# Fitting a helical minibinder to a bacterial DUF938 protein

The site on this bacterial DUF938 domain-containing protein poses a problem of mixed chemistry. Its helices and loops set aromatic and aliphatic side chains among acids and amides, so a binder has to cover greasy surface while accommodating the polar groups beside it.

Target sequence: MSPLPDQRLYAPATERNREAILQVLGEVLPKQGLVLEVASGTGQHSTYFAPRFPHLTWQPSDPAESSLASITSWQAYHPAPNLLPPLRLDACEPLLELDNCAAILCINMIHIAPWQATFGLLQLAQRLLLPGGILYLYGPFKETKPLAPSNVDFDYGLRLQDPAWGIRDLTEVIHSAQAQNLHHLTTIAMPANNLSVILEKGPAASPSIEDESY

Starting binder, a 70-residue miniprotein: MSKKEREEVKKAIITELLIGQNGDDEELKSFTAKEIVKVAQEYFKDPDNDPRKLSIEDGKEVLRKYKESQ

Computed backbone of the complex, before any changes:
Amino acid sequence: MSPLPDQRLYAPATERNREAILQVLGEVLPKQGLVLEVASGTGQHSTYFAPRFPHLTWQPSDPAESSLASITSWQAYHPAPNLLPPLRLDACEPLLELDNCAAILCINMIHIAPWQATFGLLQLAQRLLLPGGILYLYGPFKETKPLAPSNVDFDYGLRLQDPAWGIRDLTEVIHSAQAQNLHHLTTIAMPANNLSVILEKGPAASPSIEDESY
Amino acid sequence: MSKKEREEVKKAIITELLIGQNGDDEELKSFTAKEIVKVAQEYFKDPDNDPRKLSIEDGKEVLRKYKESQ
């Protein structure tokens, strides 16, 4: 059998942000269970985070074939017993055979995808998260104050690449999440004018009372 | 490489340059987002320029050459 080719892709932003993200994750992730990482990209975050949370199971995912190959290659070079092989998952069409998870992470996807990906992510989180489970979002967002000039420029660059991309309104994301029983816990300022946004899955609906037959 | 796969990898590289420009990459901060996108898109019009083989440092070199030609 020939050795597998090295198909690792590299995203330098991952090296710049992983420690700041790690510190927030250490405060908000559950003590046990499965963490689904949506839009894992190159796989650099998943191979960095998984060994640092050995009590969790880490499930990377991405829609792109080149990303899936990269994630697999990163895992071959940096194995961890709790890091699972990647799943193909497109947040725009969020079909995934998974029973439930304790947390979902989404780092730098929402502004680099059409709004449909945000909607699909929220539907996935509503379906898969256990009550009290965490949805973690990271990236730039529009807030009530004006965007920093660098984020205005970045937003313009994203829309030049794809008119459906762009920095999303945080209030709109939180409102859409609330419709999916996902409730805003906190927003944490991050370096480079980014935010960590933490949402929590609310209680399950009360079960229906069945009619008693005589 | 399929045309769809090439476009996705191209967008991924350009997006990583944009993220660096928006963050703390001091060299990339010397360019506007418009410059980064337009220069990189022009570079990839040549089918011999394979986005899978281009590192972020190679992307910076493309931008440096553009700046020198201005």

All structures and binding outcomes here come from computation, and none is measured. Each variant is built on and compared with the baseline, the best design up to that point.

At the start, the binder's helix 1 touches the target around Pro12, Ile112 and the stretch from Ser150 to Trp165. Its helix 3 lies against the target helix that carries Asp153, Gly157 and Gln161.

## The target surface from Ser150 to Gln161

The first swap, I14W, replaces a helix 1 isoleucine that rests against the target's Gln161. Predicted affinity decreases sharply. For all its size, the tryptophan only grazes Gln161, which suggests that the indole finds no useful place to sit in this binding mode.

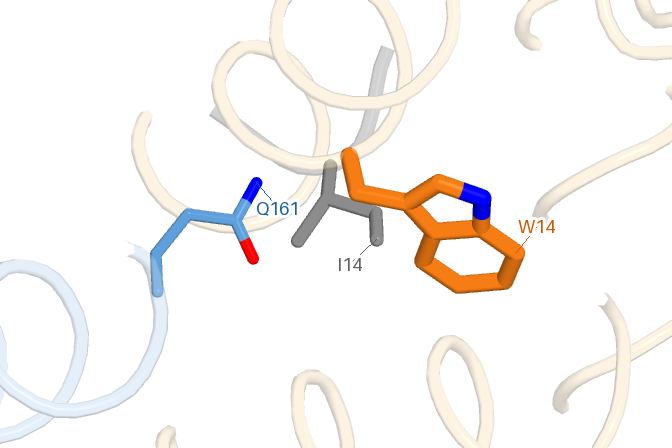
I14W beside Gln161, with the old side chain in gray, the new one in orange and target residues in blue. Dashes in these pictures mark polar contacts in a single prediction; the discussion ignores those that don't recur across predictions.

V37I adds a carbon to a helix 3 valine that contacts the target's Gly157, Leu160 and Gln161. The modelled interface deteriorates. Isoleucine keeps Gly157 and Leu160 but loses Gln161. Because glycine has no side chain, a neighbouring helix can approach closely here, and the extra carbon probably spoils that fit.

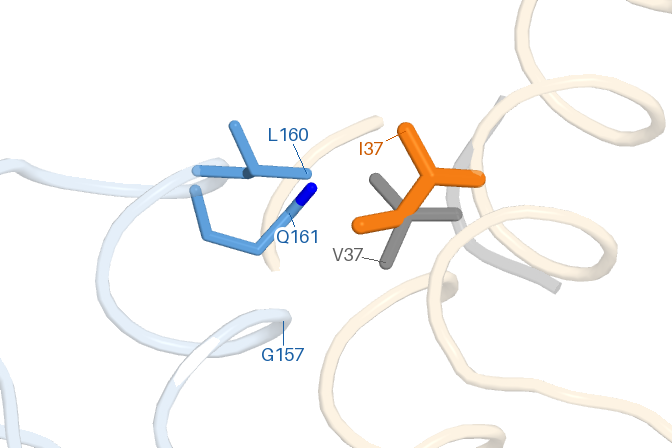
V37I with the target's Gly157, Leu160 and Gln161.

The binder's Asn22 hydrogen-bonds to the target's Ser150 and Asn151 and lies against Ser150 and Phe154. Swapping it for a nonpolar residue of similar size, N22L, is predicted to be tolerated. Leucine retains the packing but cannot make the side-chain hydrogen bonds. The binder's Gln21 also loses its hydrogen bond to the target's Asp153, and its Asp24 loses a salt bridge to the target's Arg16. Nonpolar contact may offset these losses, and the baseline keeps asparagine.

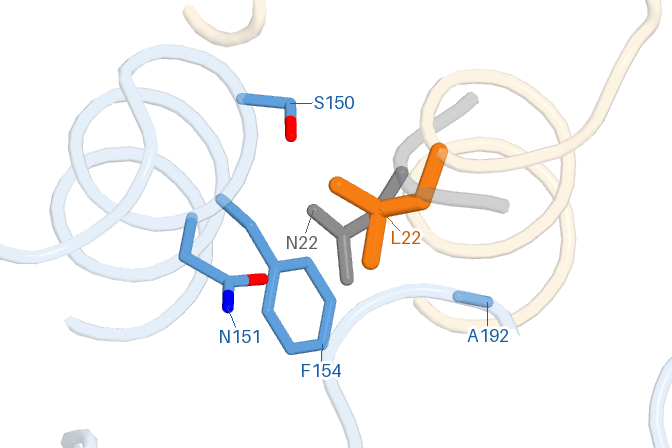
N22L among the target's Ser150, Asn151, Phe154 and Ala192.

I14T puts a smaller, polar residue in place of the isoleucine that meets the target's Gln161. Predicted affinity is essentially unchanged, so Ile14 stays. Threonine still packs against Gln161. Both residues branch at the beta carbon, and this compact shape may matter more here than hydrophobicity.

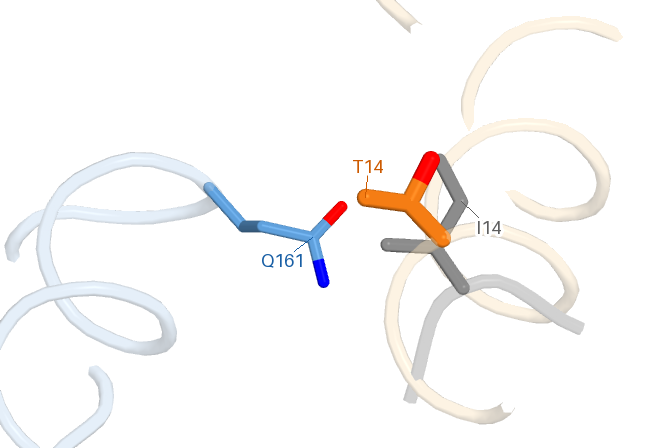
I14T next to the target's Gln161.

## Near Arg16, and along helix 3

G20A adds a methyl group in helix 1, where the binder's glycine only brushes the target's Arg16. The swap is predicted to be advantageous and joins the baseline. Alanine is just as marginal a partner for Arg16, and the salt bridge from the binder's Asp24 to that arginine disappears, so the contacts do not explain the gain. Alanine favors helices much more than glycine does, and it may steady helix 1.

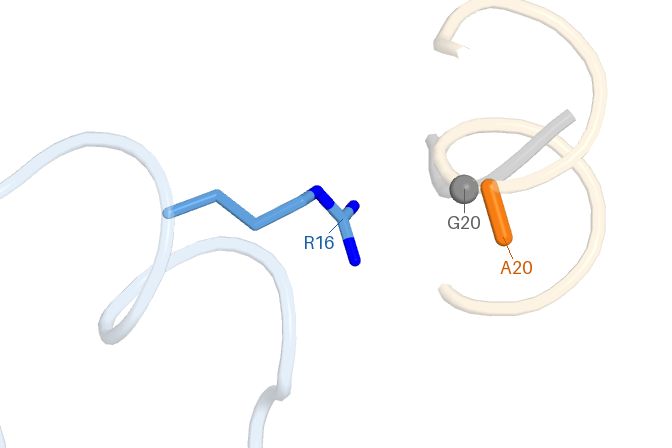
G20A near the target's Arg16.

In helix 3, the binder's Ala33 sits against the target's Asp153 and hydrogen-bonds to it through the backbone. A33K places a long, positively charged side chain beside that acid. The modelled interface deteriorates severely, and no reliable binding arrangement emerges. Although the charges are complementary, there is probably too little room for lysine.

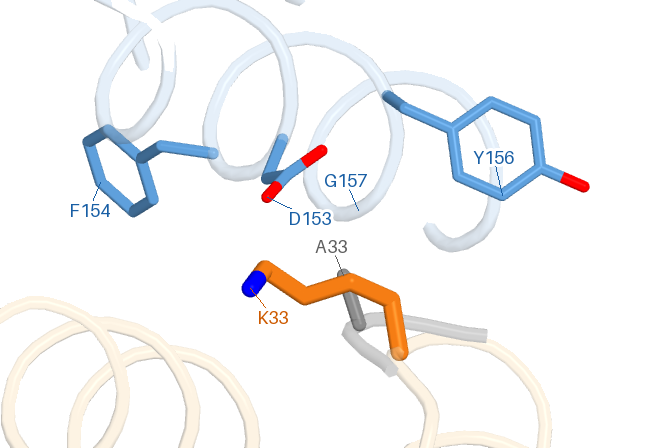
A33K with the target's Asp153, Phe154, Tyr156 and Gly157.

A33S adds just a hydroxyl to the same alanine against Asp153. Predicted affinity decreases. Serine preserves the original contacts and adds hydrogen bonds to both the side chain and the backbone of the target's aspartate. These evidently do not pay for the change, perhaps because a hydroxyl is costly to strip of water in a tight space, or because serine is a poorer helix former.

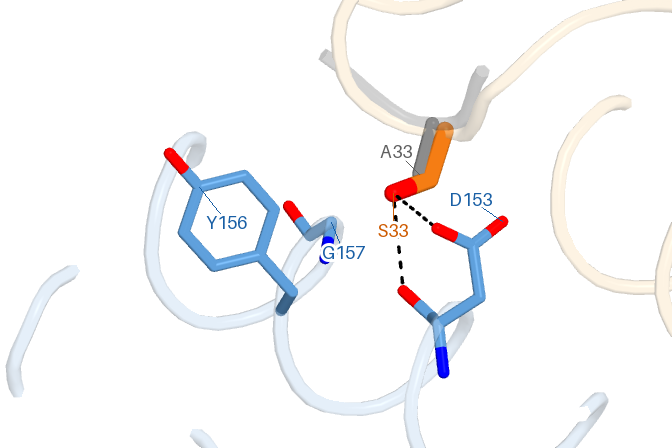
A33S with the target's Asp153, Tyr156 and Gly157.

K38E/K67R changes lysines in the binder's helices 3 and 4, neither of which has a lasting contact with the target. Predicted affinity increases, and both swaps are carried forward. The new glutamate and arginine make no consistent target contact either. An effect on the binder's own fold or overall charge is possible, but the contacts offer no explanation, and neither swap can be credited individually.

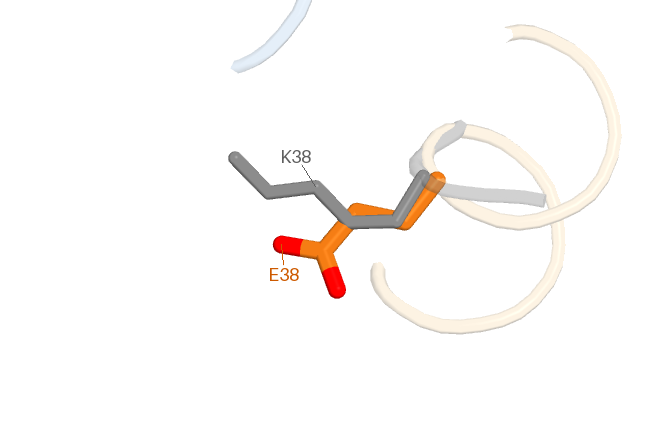
K38E, with no target residue near enough to be drawn.

E8A/A33D removes a binder glutamate that skims the target's Ala64, Glu65 and Ser66, and replaces the alanine against Asp153 with an acid. The pair is predicted to be highly damaging. Ala8 has no steady partner, while Asp33 presses against the like-charged Asp153. The binder's Gln21 loses its hydrogen bond to Asp153, and its Asn22 comes away from the target's Phe154. Repulsion and crowding at position 33 would fit the other swaps there, although a contribution from E8A cannot be excluded.

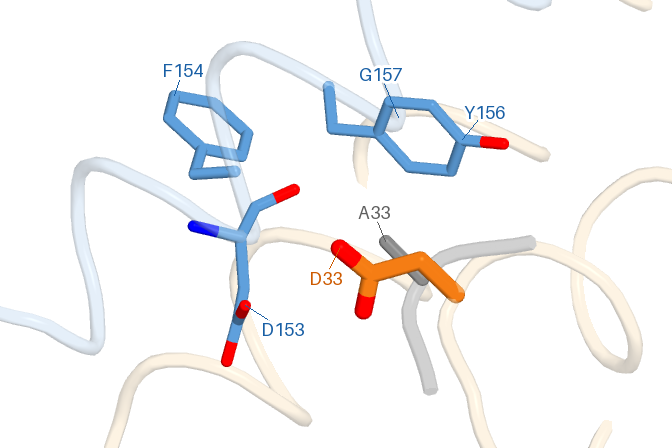
A33D with the target's Asp153, Phe154, Tyr156 and Gly157.

## Helix 1 and its neighbours

The binder's Thr15 touches the target's Ile112 and hydrogen-bonds to Gln161, whereas its Thr32, in a loop, lies at the edge of contact with Asp153. With both enlarged in T15K/T32W, predicted affinity decreases steeply. The variant has no dependable docked position from which to read new contacts. Lysine may be forcing a charge into a confined, partly nonpolar spot, but the bulky tryptophan could also be responsible.

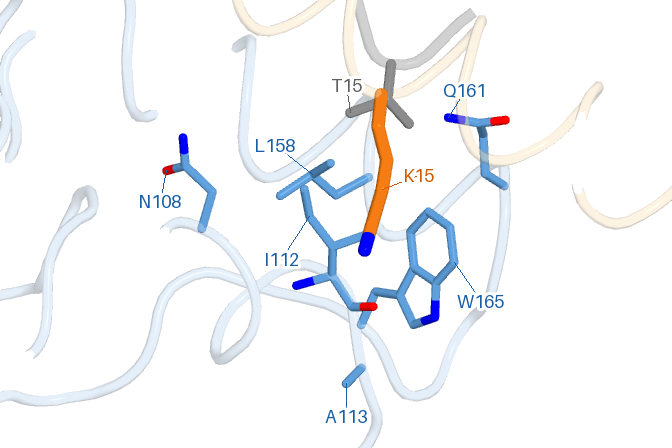
T15K, with the variant laid onto the earlier design's pose, near the target's Asn108, Ile112, Leu158, Gln161 and Trp165.

N22L/V37L replaces both the asparagine that bonds to the target's Ser150 and Asn151 and the valine that meets Gly157, Leu160 and Gln161. The modelled interface deteriorates markedly. Leu22 again keeps its packing without the hydrogen bonds, and Leu37 reaches Leu160 and Gln161 but not Gly157. The binder's Gln21 lets go of the target's Asp153, as its Lys34 does of Tyr156. Since N22L alone is neutral on an earlier baseline, suspicion falls on V37L, which like V37I may be too large, though the two leucines could act together.

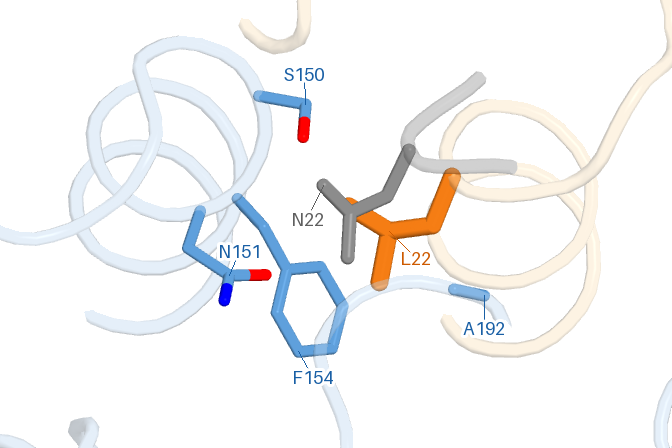
N22L in the double variant, with the target's Ser150, Asn151, Phe154 and Ala192.

I14Y/N22E puts an aromatic ring at the contact with the target's Gln161 and an acid at the contact with Ser150, Asn151 and Phe154. The combination is predicted to be damaging. The binder shifts on the target. Tyr14 now hydrogen-bonds to His111 and lies against His111, Ile112, Phe154 and Leu158, while Glu22 moves over to Ala13 and Ala192.

The binder's Lys10 takes over from Lys11 in pairing with the target's Asp162 and Trp165, its Ile13 picks up Gln161, and its Thr15 leaves Ile112. The tyrosine's new contacts thus come with a rearranged interface that seems to fit less well overall. Either swap could drive the movement.

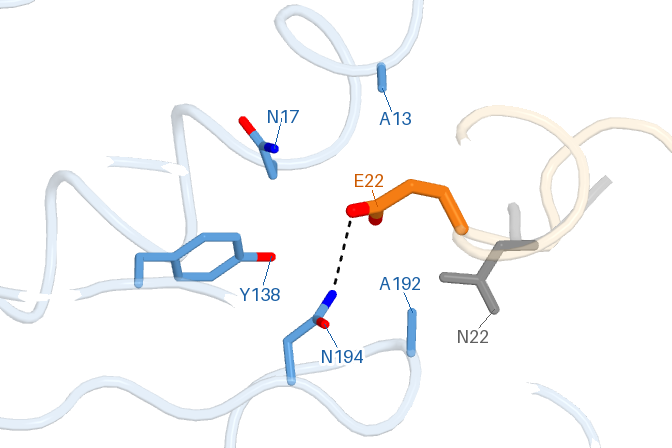
N22E, with the old binder laid onto the new pose, near the target's Ala13, Asn17, Tyr138, Ala192 and Asn194.

I19Y enlarges a helix 1 isoleucine that, in the current baseline, contacts the target's Ala13 and Phe154. The modelled interface improves, and the tyrosine is kept. It holds both of those partners, extends to Asn108 and forms a hydrogen bond with His111, although the binder's Thr15 loses contact with Ile112. This pocket appears to suit a ring that covers nonpolar surface while delivering a hydroxyl to a polar partner.

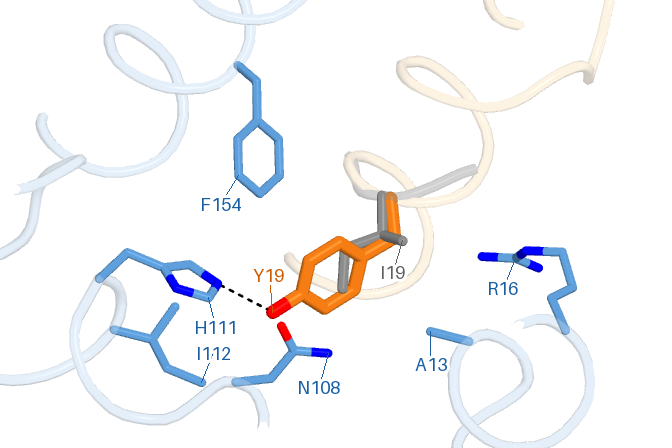
I19Y among the target's Ala13, Arg16, Asn108, His111, Ile112 and Phe154.

Next door, the binder's Leu18 lies on the target's Phe154 and Gly157, and L18F makes it aromatic. Predicted affinity decreases. Phenylalanine has the same partners, but nearby contacts suffer: the binder's Gln21 loses its hydrogen bond to Asp153, and its Asn22 loses both the bond to Ser150 and the packing against Phe154. The rigid ring may prop this end of helix 1 away from the target.

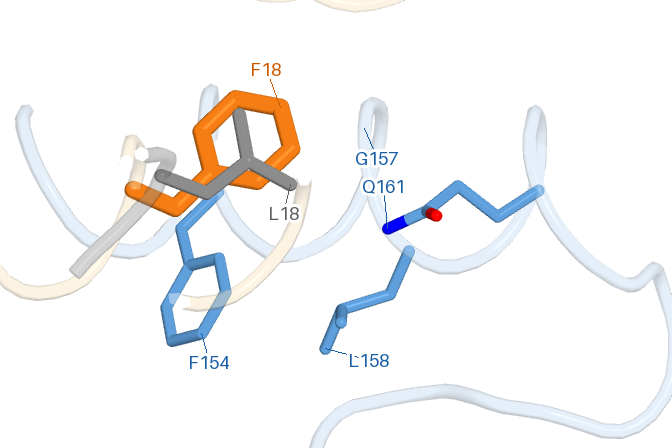
L18F with the target's Phe154, Gly157, Leu158 and Gln161.

E5D shortens an acidic binder side chain that is only just within reach of the target's Glu65 and Ser66. The modelled interface holds about level, and Glu5 is retained. Aspartate has the same charge and the same glancing contacts, so there is probably little to gain or lose.

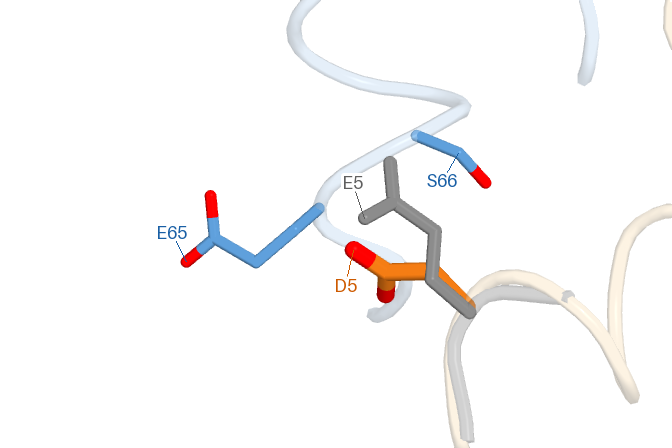
E5D near the target's Glu65 and Ser66.

## The interface as a whole

The best design combines I19Y/G20A/K38E/K67R. It is predicted to bind far better than the starting binder, and its interface is modelled with confidence.

Final sequence: MSKKEREEVKKAIITELLYAQNGDDEELKSFTAKEIVEVAQEYFKDPDNDPRKLSIEDGKEVLRKYRESQ

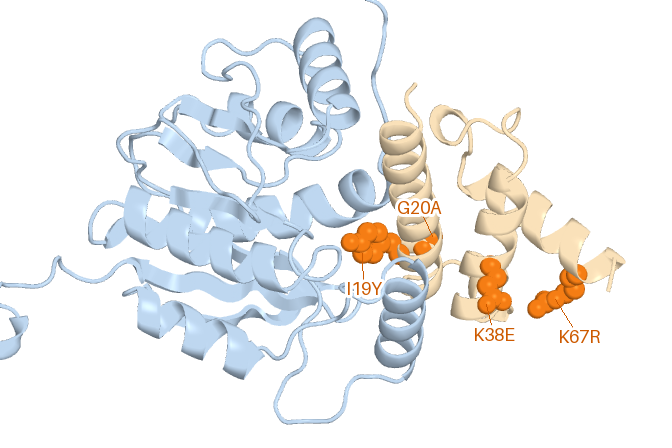
The final complex, with the target in pale blue, the binder in pale orange and the side chains that differ from the start as orange spheres.

The predictions favor a binder that fits closely along the target's Asp153 to Gln161 helix, using Ala33 against Asp153, Val37 against Gly157, Leu160 and Gln161, and Leu18 against Phe154 and Gly157. Position 14 suits a compact, branched residue such as isoleucine or threonine. Position 19 welcomes a tyrosine that reaches the target's Asn108 and His111. Alanine is preferred to glycine at position 20, and the Glu38/Arg67 pair is favored although it lies away from the target.

Around this core, the binder's Lys11 pairs with Asp162 and lies on Trp165, Thr15 bonds to Gln161, Gln21 to Asp153, and Asn22 to Ser150 and Asn151, though leucine alone is tolerated at 22. The binder's Glu16, Arg52 and Ile56 cover the target's Leu9 to Ala13 segment, and its Lys34 rests on Tyr156 and Leu160. Apart from Asn22, none of these is tested by a single swap.

The predictions argue against aromatic rings at binder positions 14 and 18, against enlarging Ala33 or Val37, and against combining Lys15 with Trp32. On this surface, an added hydrogen bond or a complementary charge appears to help only where the side chain that carries it fits.